Redesigning a nanobody against the N-terminal helix and edge strand of cytidine deaminase

This site asks a binder to do several things at once. One part is a helix lined with small alanines (A5, A9, A12) and broken by an acid, D8. Beside it runs a strand, L31 and G35 to T39, which offers greasy side chains, a positive R36 and backbone groups that can hydrogen-bond. Two more acids, D2 and D34, sit in loops. A binder therefore needs grease, polar groups and charge, each in its own place.

The target is cytidine deaminase from Actinomycetes, an enzyme that converts cytidine to uridine. The binder is a nanobody, numbered sequentially along the chain. Every structure and outcome here is a model's computed opinion of the interface, not a laboratory measurement.

Target sequence: MDWAALQDAARAASAHAYVPYSKYPVGAAALTEDGRIVTGANVENASYGLTLCAECSLVSALHMSGGGRLMAFSCVDGAGNILMPCGRCRQLLHEFRAPGMQLMTISGIKTMDEVLPDAFGPENLG
Starting nanobody: QVQLVESGGGLVQTGGSLRLSCAASGRTSSIRYSGWFRQAPGKEREFVSSISKTGGLIFYANSVKGRFTISRDNAKNTVYLQMNSLKAEDTAVYYCAATDDLEINLRSESGFQYWGQGTQVTVSS

This is the structural model for those sequences.
């Protein structure tokens, strides 16, 4: 997995962030099973509970470009520092994980199951 | 802003080898992904291989896996396609492609912005 290429895409995506309140841009990038690169950036709202994390627009881009599942994910701030997805965004990513999906984390490469163990998923719906 | 020039095509016998080169010029530092595509007479252009700028993300079409190798030399701004064990079905015009887009399907021509003029590869029995 070419983590440097993915992190470069994530950092470039952060330039599209809308962050007038925090001034802290976040960009995300992922590789799909079928070889697409999809990206996202955070979009803040004055009502902070409505803020969209970079992962939100990334999942939207996934489906706008044809759907499918994610093999690898990284997110960074505008300076390129590795960030962790928040809990909500780990659930968003979990929904679209491919088997063995990997994330670059502050403590190294981990699987989706390692960052969100015992997750609620589609198999829990009747 | 980016120009691509293929070279290395020619006539080769079945089972032989050929190495294609794609030299990039212009704003080459902006290139994020490069690839090779081919078009046989009467057929649509099809994906052959793609590579990231760092060389760590590589894809191949199923029909060429194990026989073709994509690589790059960043000092020369050149991407290569080493073609071994060539078959008659590999006969085609081979095109180099590149993009600076953040989002792309690395197996599809639709995401690539820059294209060379092509080089003919003919595999004879």
């Amino acid at each position: 997995m070419d983590w440097a290429a993915l992190q470069d895409a994530a950092r470039a995506a952060s330039a599209h962030a809308y962050v007038p309140y925090s001034k802290y841009p976040v960009g995300a990038a992922a590789l799909t099973e079928d070889g697409r690169i999809v990206t996202g950036a955070n979009v803040e709202n004055a009502s902070y509970g409505l803020t969209l994390c970079a992962e939100c627009s990334l999942v939207s881009a996934l489906h706008m470009s044809g759907g499918g599942r994610l093999m690898a994910f990284s997110c960074v701030d505008g300076a390129g520092n590795i960030l962790m997805p928040c809990g909500r965004c780990r659930q968003l990513l979990h929904e679209f994980r491919a088997p063995g999906m990997q994330l670059m984390t502050i403590s190294g490469i981990k699987t989706m199951d390692e960052v969100l163990p015992d997750a609620f998923g589609p198999e829990n719906l009747g | 802003q980016v120009q691509l020039v293929e070279s290395g095509g020619g006539l080769v016998q079945t089972g032989g080898s050929l190495r294609l080169s794609c030299a990039a010029s212009g704003r080459t530092s902006s290139i994020r992904y490069s690839g090779w595509f081919r078009q046989a007479p009467g057929k649509e252009r099809e994906f052959v291989s793609s590579i990231s700028k760092t060389g760590g993300l590589i894809f191949y079409a199923n029909s060429v896996k194990g026989r073709f190798t994509i690589s790059r030399d960043n000092a020369k701004n050149t991407v290569y396609l080493q073609m071994n064990s060539l078959k008659a079905e590999d006969t085609a015009v081979y095109y180099c492609a590149a993009t600076d887009d953040l989002e792309i399907n690395l197996r599809s021509e639709s995401g690539f912005q820059y294209w060379g003029q092509g080089t003919q590869v003919t595999v004879s029995s």

In the starting model, CDR1 places R32 in a salt bridge with the target's D8 and Y33 against I37. CDR2 covers D2, L31 and G35, and CDR3 runs along the helix and the strand. Each trial changes the incumbent, the best design so far, which at first is the starting nanobody.

Trial 1 makes one swap in CDR3, E to L at position 103. It scores below the incumbent, which stays. E103 lies against the target's I37, V38 and T39, and its side chain hydrogen-bonds to both the backbone and the side chain of T39. The model no longer places L103 with confidence. Leucine cannot make those hydrogen bonds, which probably matters more than the grease it adds.

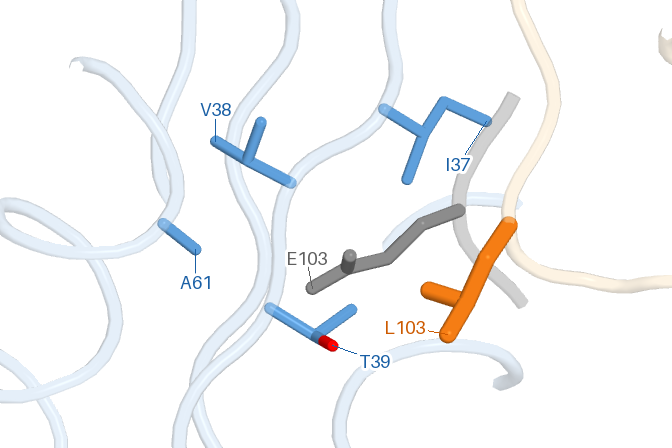
Close-up of E to L at position 103, with the old side chain gray, the new one orange and the target's I37, V38, T39 and A61 blue. Dashes in these pictures mark polar contacts in a single prediction; the text goes by what most predictions agree on, which may be fewer bonds.

Trial 2 pairs Y to D at position 33 in CDR1 with L to Q at position 102 in CDR3. The pair scores below the incumbent, so nothing is carried forward. Y33 rests on the target's I37, and L102 on A9 and A12; neither replacement gets a confident position. Both swaps put a more polar group against greasy neighbors, a likely handicap, but the trial cannot say which one costs more.

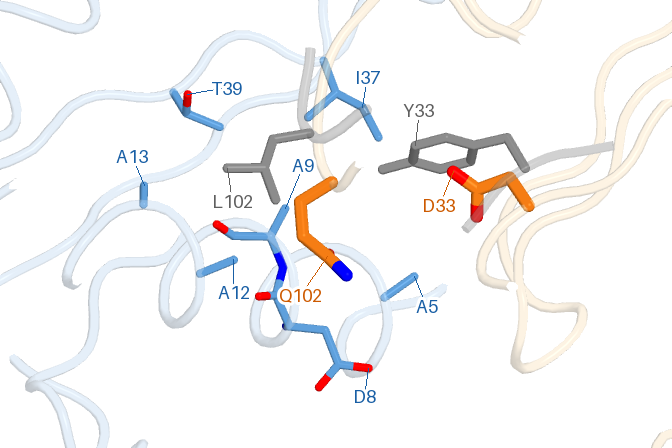
Close-up of L to Q at position 102 and Y to D at position 33, with the target's A5, D8, A9, A12, A13, I37 and T39.

Trial 3 combines F to E at position 59 in CDR2 with L to H at position 102 in CDR3. This too scores below the incumbent, and the starting nanobody remains in place. F59 covers the target's L31 and G35, while L102 sits on A9 and A12. Both contacts become uncertain. A charged glutamate is a poor match for L31, and histidine is more polar than leucine, though the two effects cannot be separated.

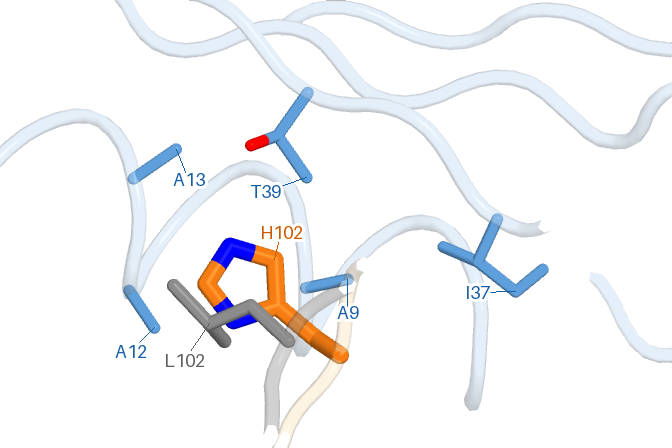
Close-up of L to H at position 102, laid onto the earlier design's pose, with the target's A9, A12, A13, I37 and T39.

Trial 4 joins G to K at position 56 in CDR2 and I to V at position 104 in CDR3. The result scores far above the incumbent and replaces it. G56 only grazes the target's D2, whereas K56 lies against it, and opposite charges plausibly help there. V104 keeps the backbone-to-backbone hydrogen bond with I37 and now also contacts that residue's side of the strand. In exchange, L57 loses its contact with D2 and E103 its contact with I37. The gain belongs to the pair, since neither swap is tested alone.

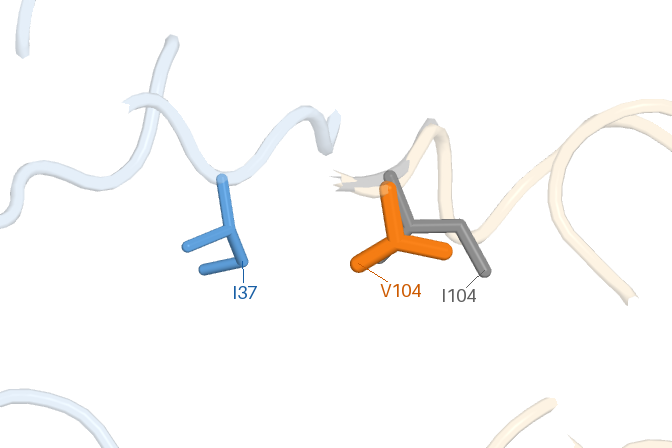
Close-up of I to V at position 104, with the target's I37.

Trial 5 takes S to N at position 52 in CDR2 together with R to Y at position 107 in CDR3. It scores far below the incumbent, and both swaps are dropped. S52 hydrogen-bonds to the target's D2, and R107 just reaches D34. Neither new residue is placed reliably. Tyrosine gives up a positive charge near an acid, a possible part of the loss; asparagine is still polar, so the contacts do not settle its share.

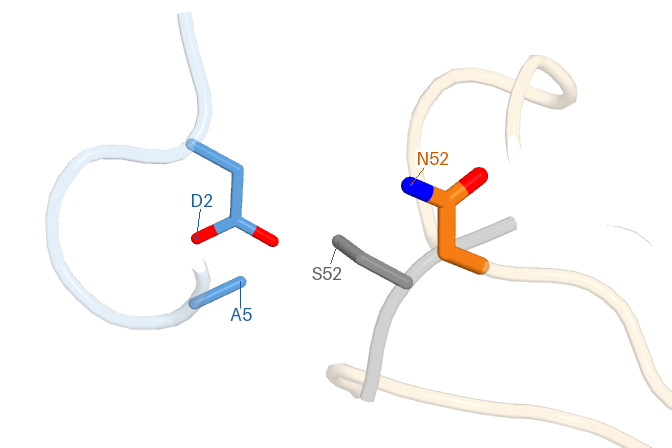
Close-up of S to N at position 52, with the target's D2 and A5.

Trial 6 is a single CDR2 swap, L to R at position 57. The variant lands far below the incumbent, which is kept. L57 rests on the target's L31, a greasy pairing, and the model loses confidence in R57. A long, charged side chain likely suits L31 badly, even with the acid D2 in the same region.

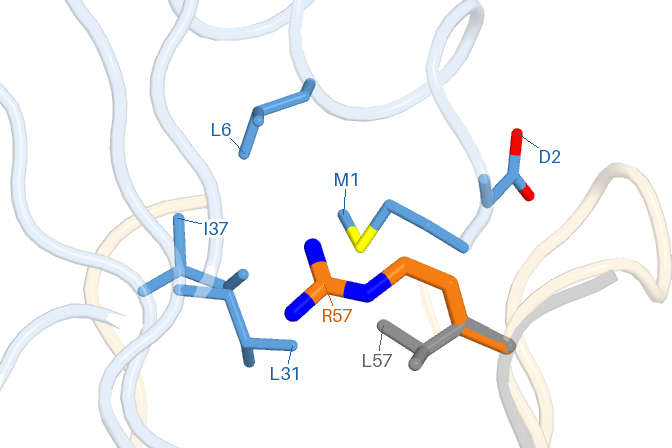
Close-up of L to R at position 57, laid onto the earlier design's pose, with the target's M1, D2, L6, L31 and I37.

Trial 7 changes two CDR3 residues, D to A at position 101 and N to H at position 105. The double variant scores above the incumbent and takes its place. D101 has no steady contact with the target, and neither does A101. H105 stays against R36, as N105 did. Elsewhere, R107 now settles against D34, while E103 gives up V38. The firmer R107 contact, which joins opposite charges, may contribute, but the contacts do not show which swap brings it about.

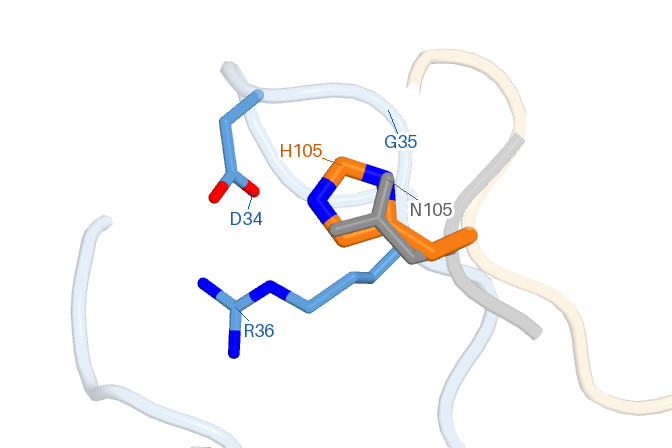
Close-up of N to H at position 105, with the target's D34, G35 and R36.

Trial 8 tests R to D at position 107 in CDR3, alone. It scores far below the incumbent, which does not change. R107 lies against the target's D34 and G35, and D107 has no dependable position. The swap sets one acid facing another, so repulsion where there was attraction is the probable reason.

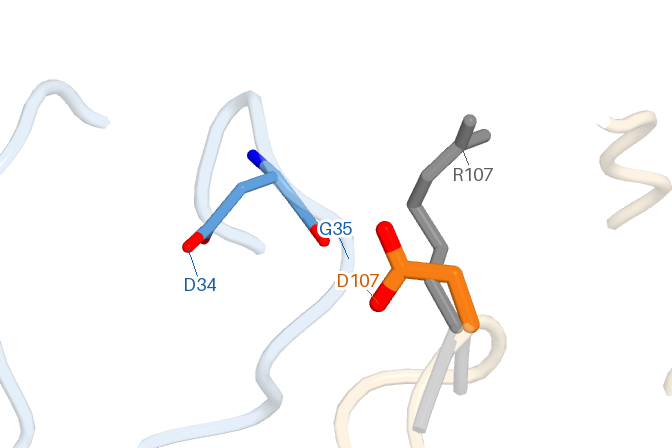
Close-up of R to D at position 107, laid onto the earlier design's pose, with the target's D34 and G35.

Trial 9 repeats R to D at position 107 and adds V to I at position 104, also in CDR3. Again the score falls far below the incumbent, and neither swap is kept. V104 pairs backbone to backbone with the target's I37 and touches it, and R107 sits by D34 and G35; both positions become uncertain. Because D107 alone does similar damage and the starting nanobody already carries I104, the charge reversal is the likelier cause.

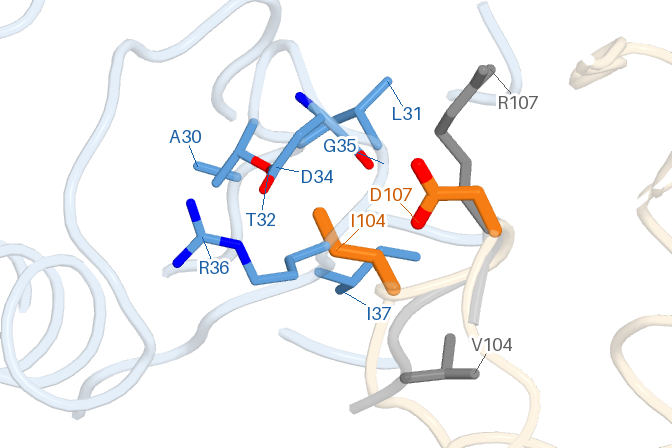
Close-up of V to I at position 104 and R to D at position 107, laid onto the earlier design's pose, with the target's A30, L31, T32, D34, G35, R36 and I37.

Trial 10 trims two side chains: F to L at position 59 in CDR2 and L to G at position 106 in CDR3. The variant scores far below the incumbent, which stands. F59 covers the target's L31 and G35, and L106 shares a backbone-to-backbone hydrogen bond with G35. Neither survives as a confident contact. Leucine is greasy but smaller and not aromatic, and glycine makes a loop more flexible; either could contribute, and the trial does not separate them.

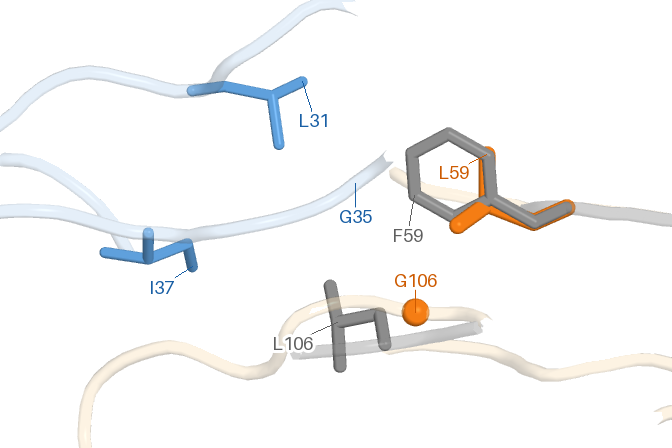
Close-up of F to L at position 59 and L to G at position 106, laid onto the earlier design's pose, with the target's L31, G35 and I37.

Trial 11 places two arginines in CDR3, L to R at position 102 and V to R at position 104. It comes out far below the incumbent, and the design is left as it was. L102 touches the target's D8 and A9, and V104 both pairs with and rests on I37. Neither arginine is placed with confidence. R102 might have found a partner in D8, so the trouble may lie in setting bulky charges beside A9 and I37, but the blame cannot be divided.

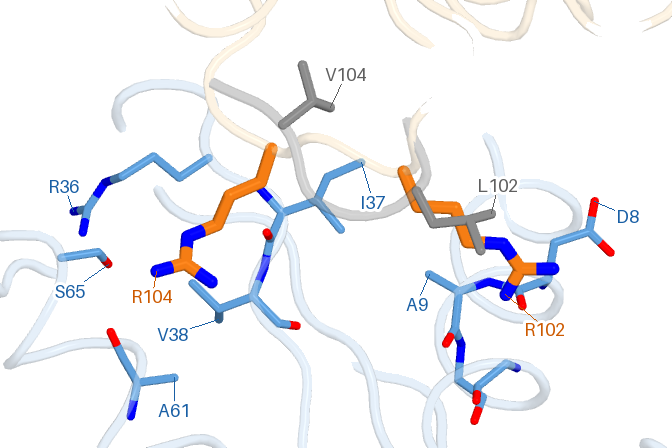
Close-up of V to R at position 104 and L to R at position 102, laid onto the earlier design's pose, with the target's D8, A9, A10, A12, R36, I37, V38, A61 and S65.

Trial 12 swaps L to Y at position 57 in CDR2 and E to K at position 103 in CDR3. The pair scores far below the incumbent and goes no further. L57 rests on the target's L31, while E103 touches and hydrogen-bonds to T39. Both contacts lose their definition. Lysine reverses the charge at position 103, and tyrosine is bulkier than leucine at 57; how much each costs is unknown.

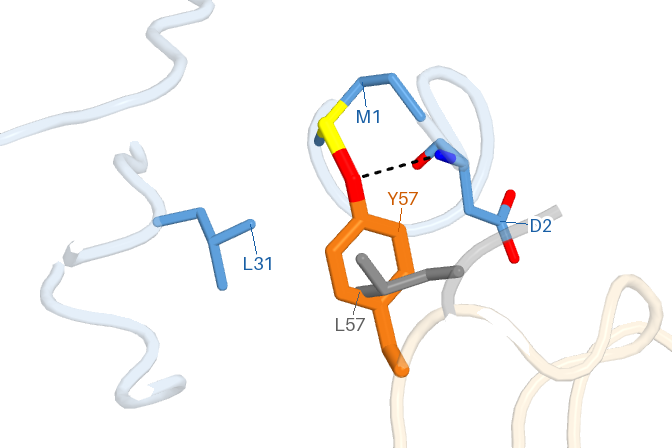
Close-up of L to Y at position 57, with the target's M1, D2 and L31.

Trial 13 alters two CDR2 neighbors of D2, with S to R at position 52 and T to N at position 54. It scores far below the incumbent, so S52 and T54 remain. Both of these hydrogen-bond to the target's D2 and lie against it, and neither replacement has a trustworthy position. Arginine's charge should favor D2, so its much greater size is a plausible obstacle. The trial does not show what N54 adds to the loss.

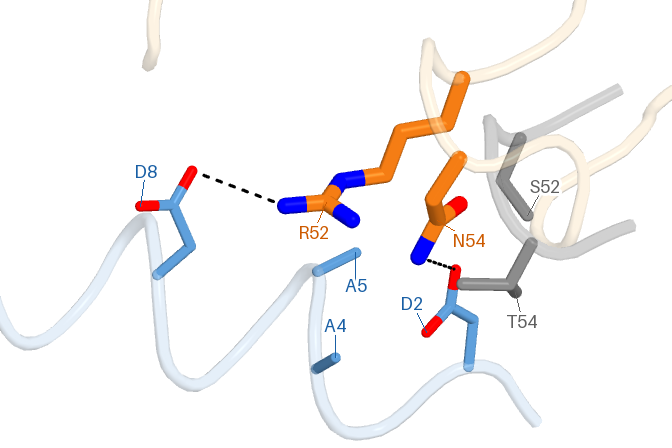
Close-up of S to R at position 52 and T to N at position 54, with the target's D2, A4, A5 and D8.

Trial 14 is a lone CDR3 swap, L to Y at position 102. It scores above the incumbent and becomes the new one. L102 touches the target's D8 and A9; Y102 keeps both and also reaches A12. A larger aromatic side chain can cover more of this alanine-lined helix, which probably accounts for the gain.

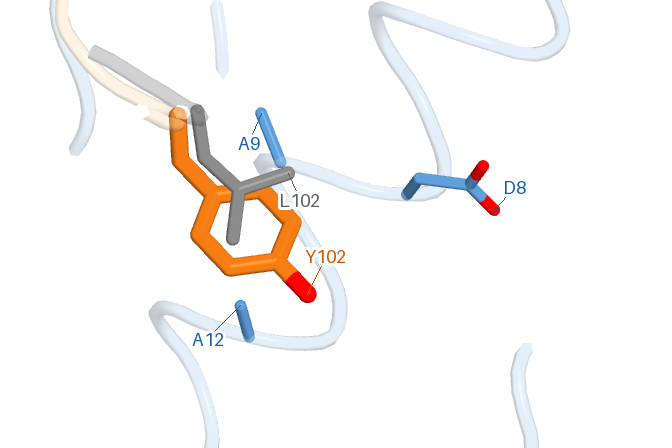
Close-up of L to Y at position 102, with the target's D8, A9 and A12.

Trial 15 shrinks two residues, F to S at position 59 in CDR2 and H to A at position 105 in CDR3. The outcome is far below the incumbent, and both originals are retained. F59 covers the target's L31 and G35, and H105 lies on R36. In the variant, neither position is modelled confidently. Serine and alanine offer much less surface for these contacts, a likely cost that the two swaps share in unknown proportion.

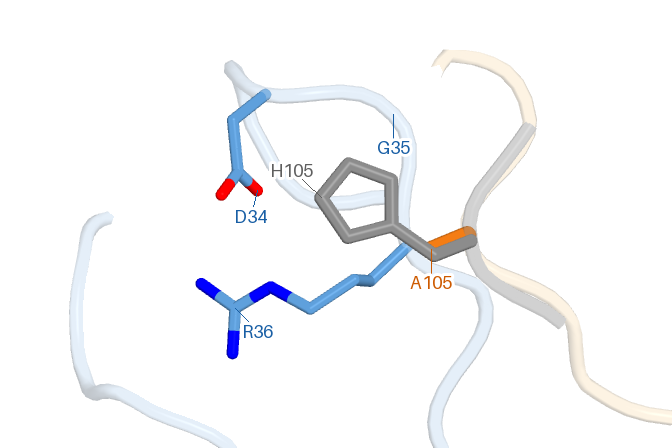
Close-up of H to A at position 105, laid onto the earlier design's pose, with the target's D34, G35 and R36.

Trial 16 brings together S to M at position 52 in CDR2 and R to G at position 107 in CDR3. It scores far below the incumbent, which holds its place. S52 hydrogen-bonds to the target's D2, and R107 lies on D34; both replacements are left without a clear pose. Methionine cannot replace serine's hydrogen bond, and glycine has no charge to offer D34. Either loss could matter.

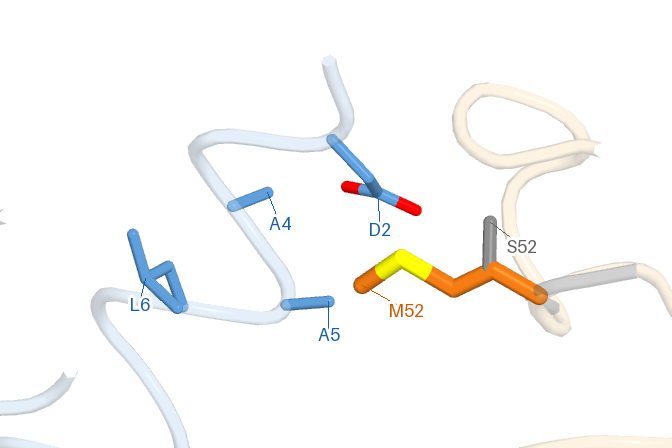
Close-up of S to M at position 52, laid onto the earlier design's pose, with the target's D2, A4, A5 and L6.

Trial 17 makes one CDR3 swap, L to R at position 106. The variant scores far below the incumbent and is set aside. L106 pairs with the target's G35 through its backbone, and that pairing is no longer confident. Arginine has the same backbone, so the listed contacts do not explain why the side chain matters so much.

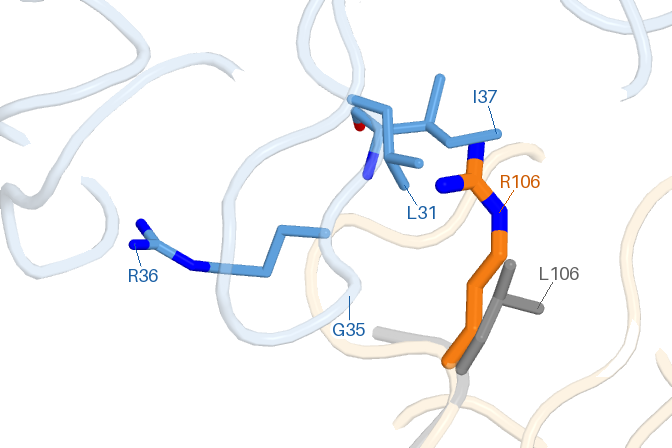
Close-up of L to R at position 106, laid onto the earlier design's pose, with the target's L31, G35, R36 and I37.

The best design overall is the one from trial 14. It carries K56, A101, Y102, V104 and H105, and scores far above the starting nanobody, with a confidently predicted interface.

Final nanobody: QVQLVESGGGLVQTGGSLRLSCAASGRTSSIRYSGWFRQAPGKEREFVSSISKTGKLIFYANSVKGRFTISRDNAKNTVYLQMNSLKAEDTAVYYCAATDAYEVHLRSESGFQYWGQGTQVTVSS

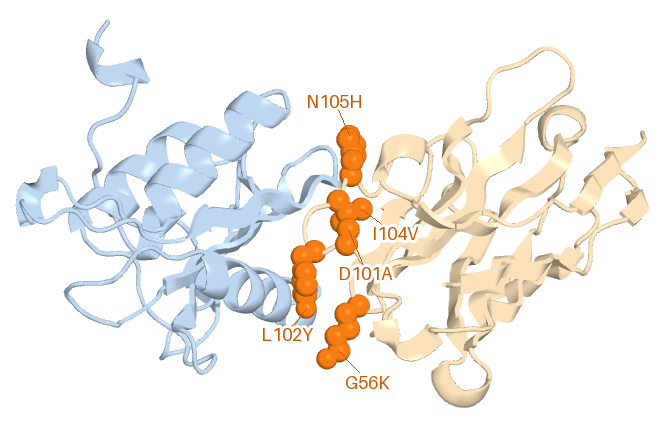
The whole final complex, with the target pale blue, the binder pale orange and the side chains that differ from the start shown as orange spheres.

What this target wants, as far as the predictions favor anything, is a different chemistry at each patch. Around D2, they favor small hydroxyl residues at 52 and 54, with lysine at 56 as a promising partner; N, R and M at 52 all fall far below, though always alongside another swap. Around L31, they favor leucine at 57, where arginine fails alone, and phenylalanine at 59, where E, L and S all score lower in paired trials.

On the helix, position 102 favors a broad aromatic: tyrosine gains alone, while Q, H and R appear only in losing pairs. Along the strand, E103 suits T39 through its hydrogen bonds, and leucine there loses ground by itself. Position 104 accepts valine or isoleucine beside I37, and arginine there is a doubtful choice. H105 lies on R36, and L106 is best left alone, since arginine there is costly for reasons the contacts do not reveal. Position 107 calls for a positive charge facing D34, and aspartate is the clearest thing to avoid.

Y33 remains against I37 in the final model, but the starting salt bridge between R32 and D8 is not among its contacts, so that bridge is a weaker guide. The broad lesson is to match charge to the acids at D2 and D34, keep grease on L31 and I37, and preserve the backbone pairing with I37 and G35.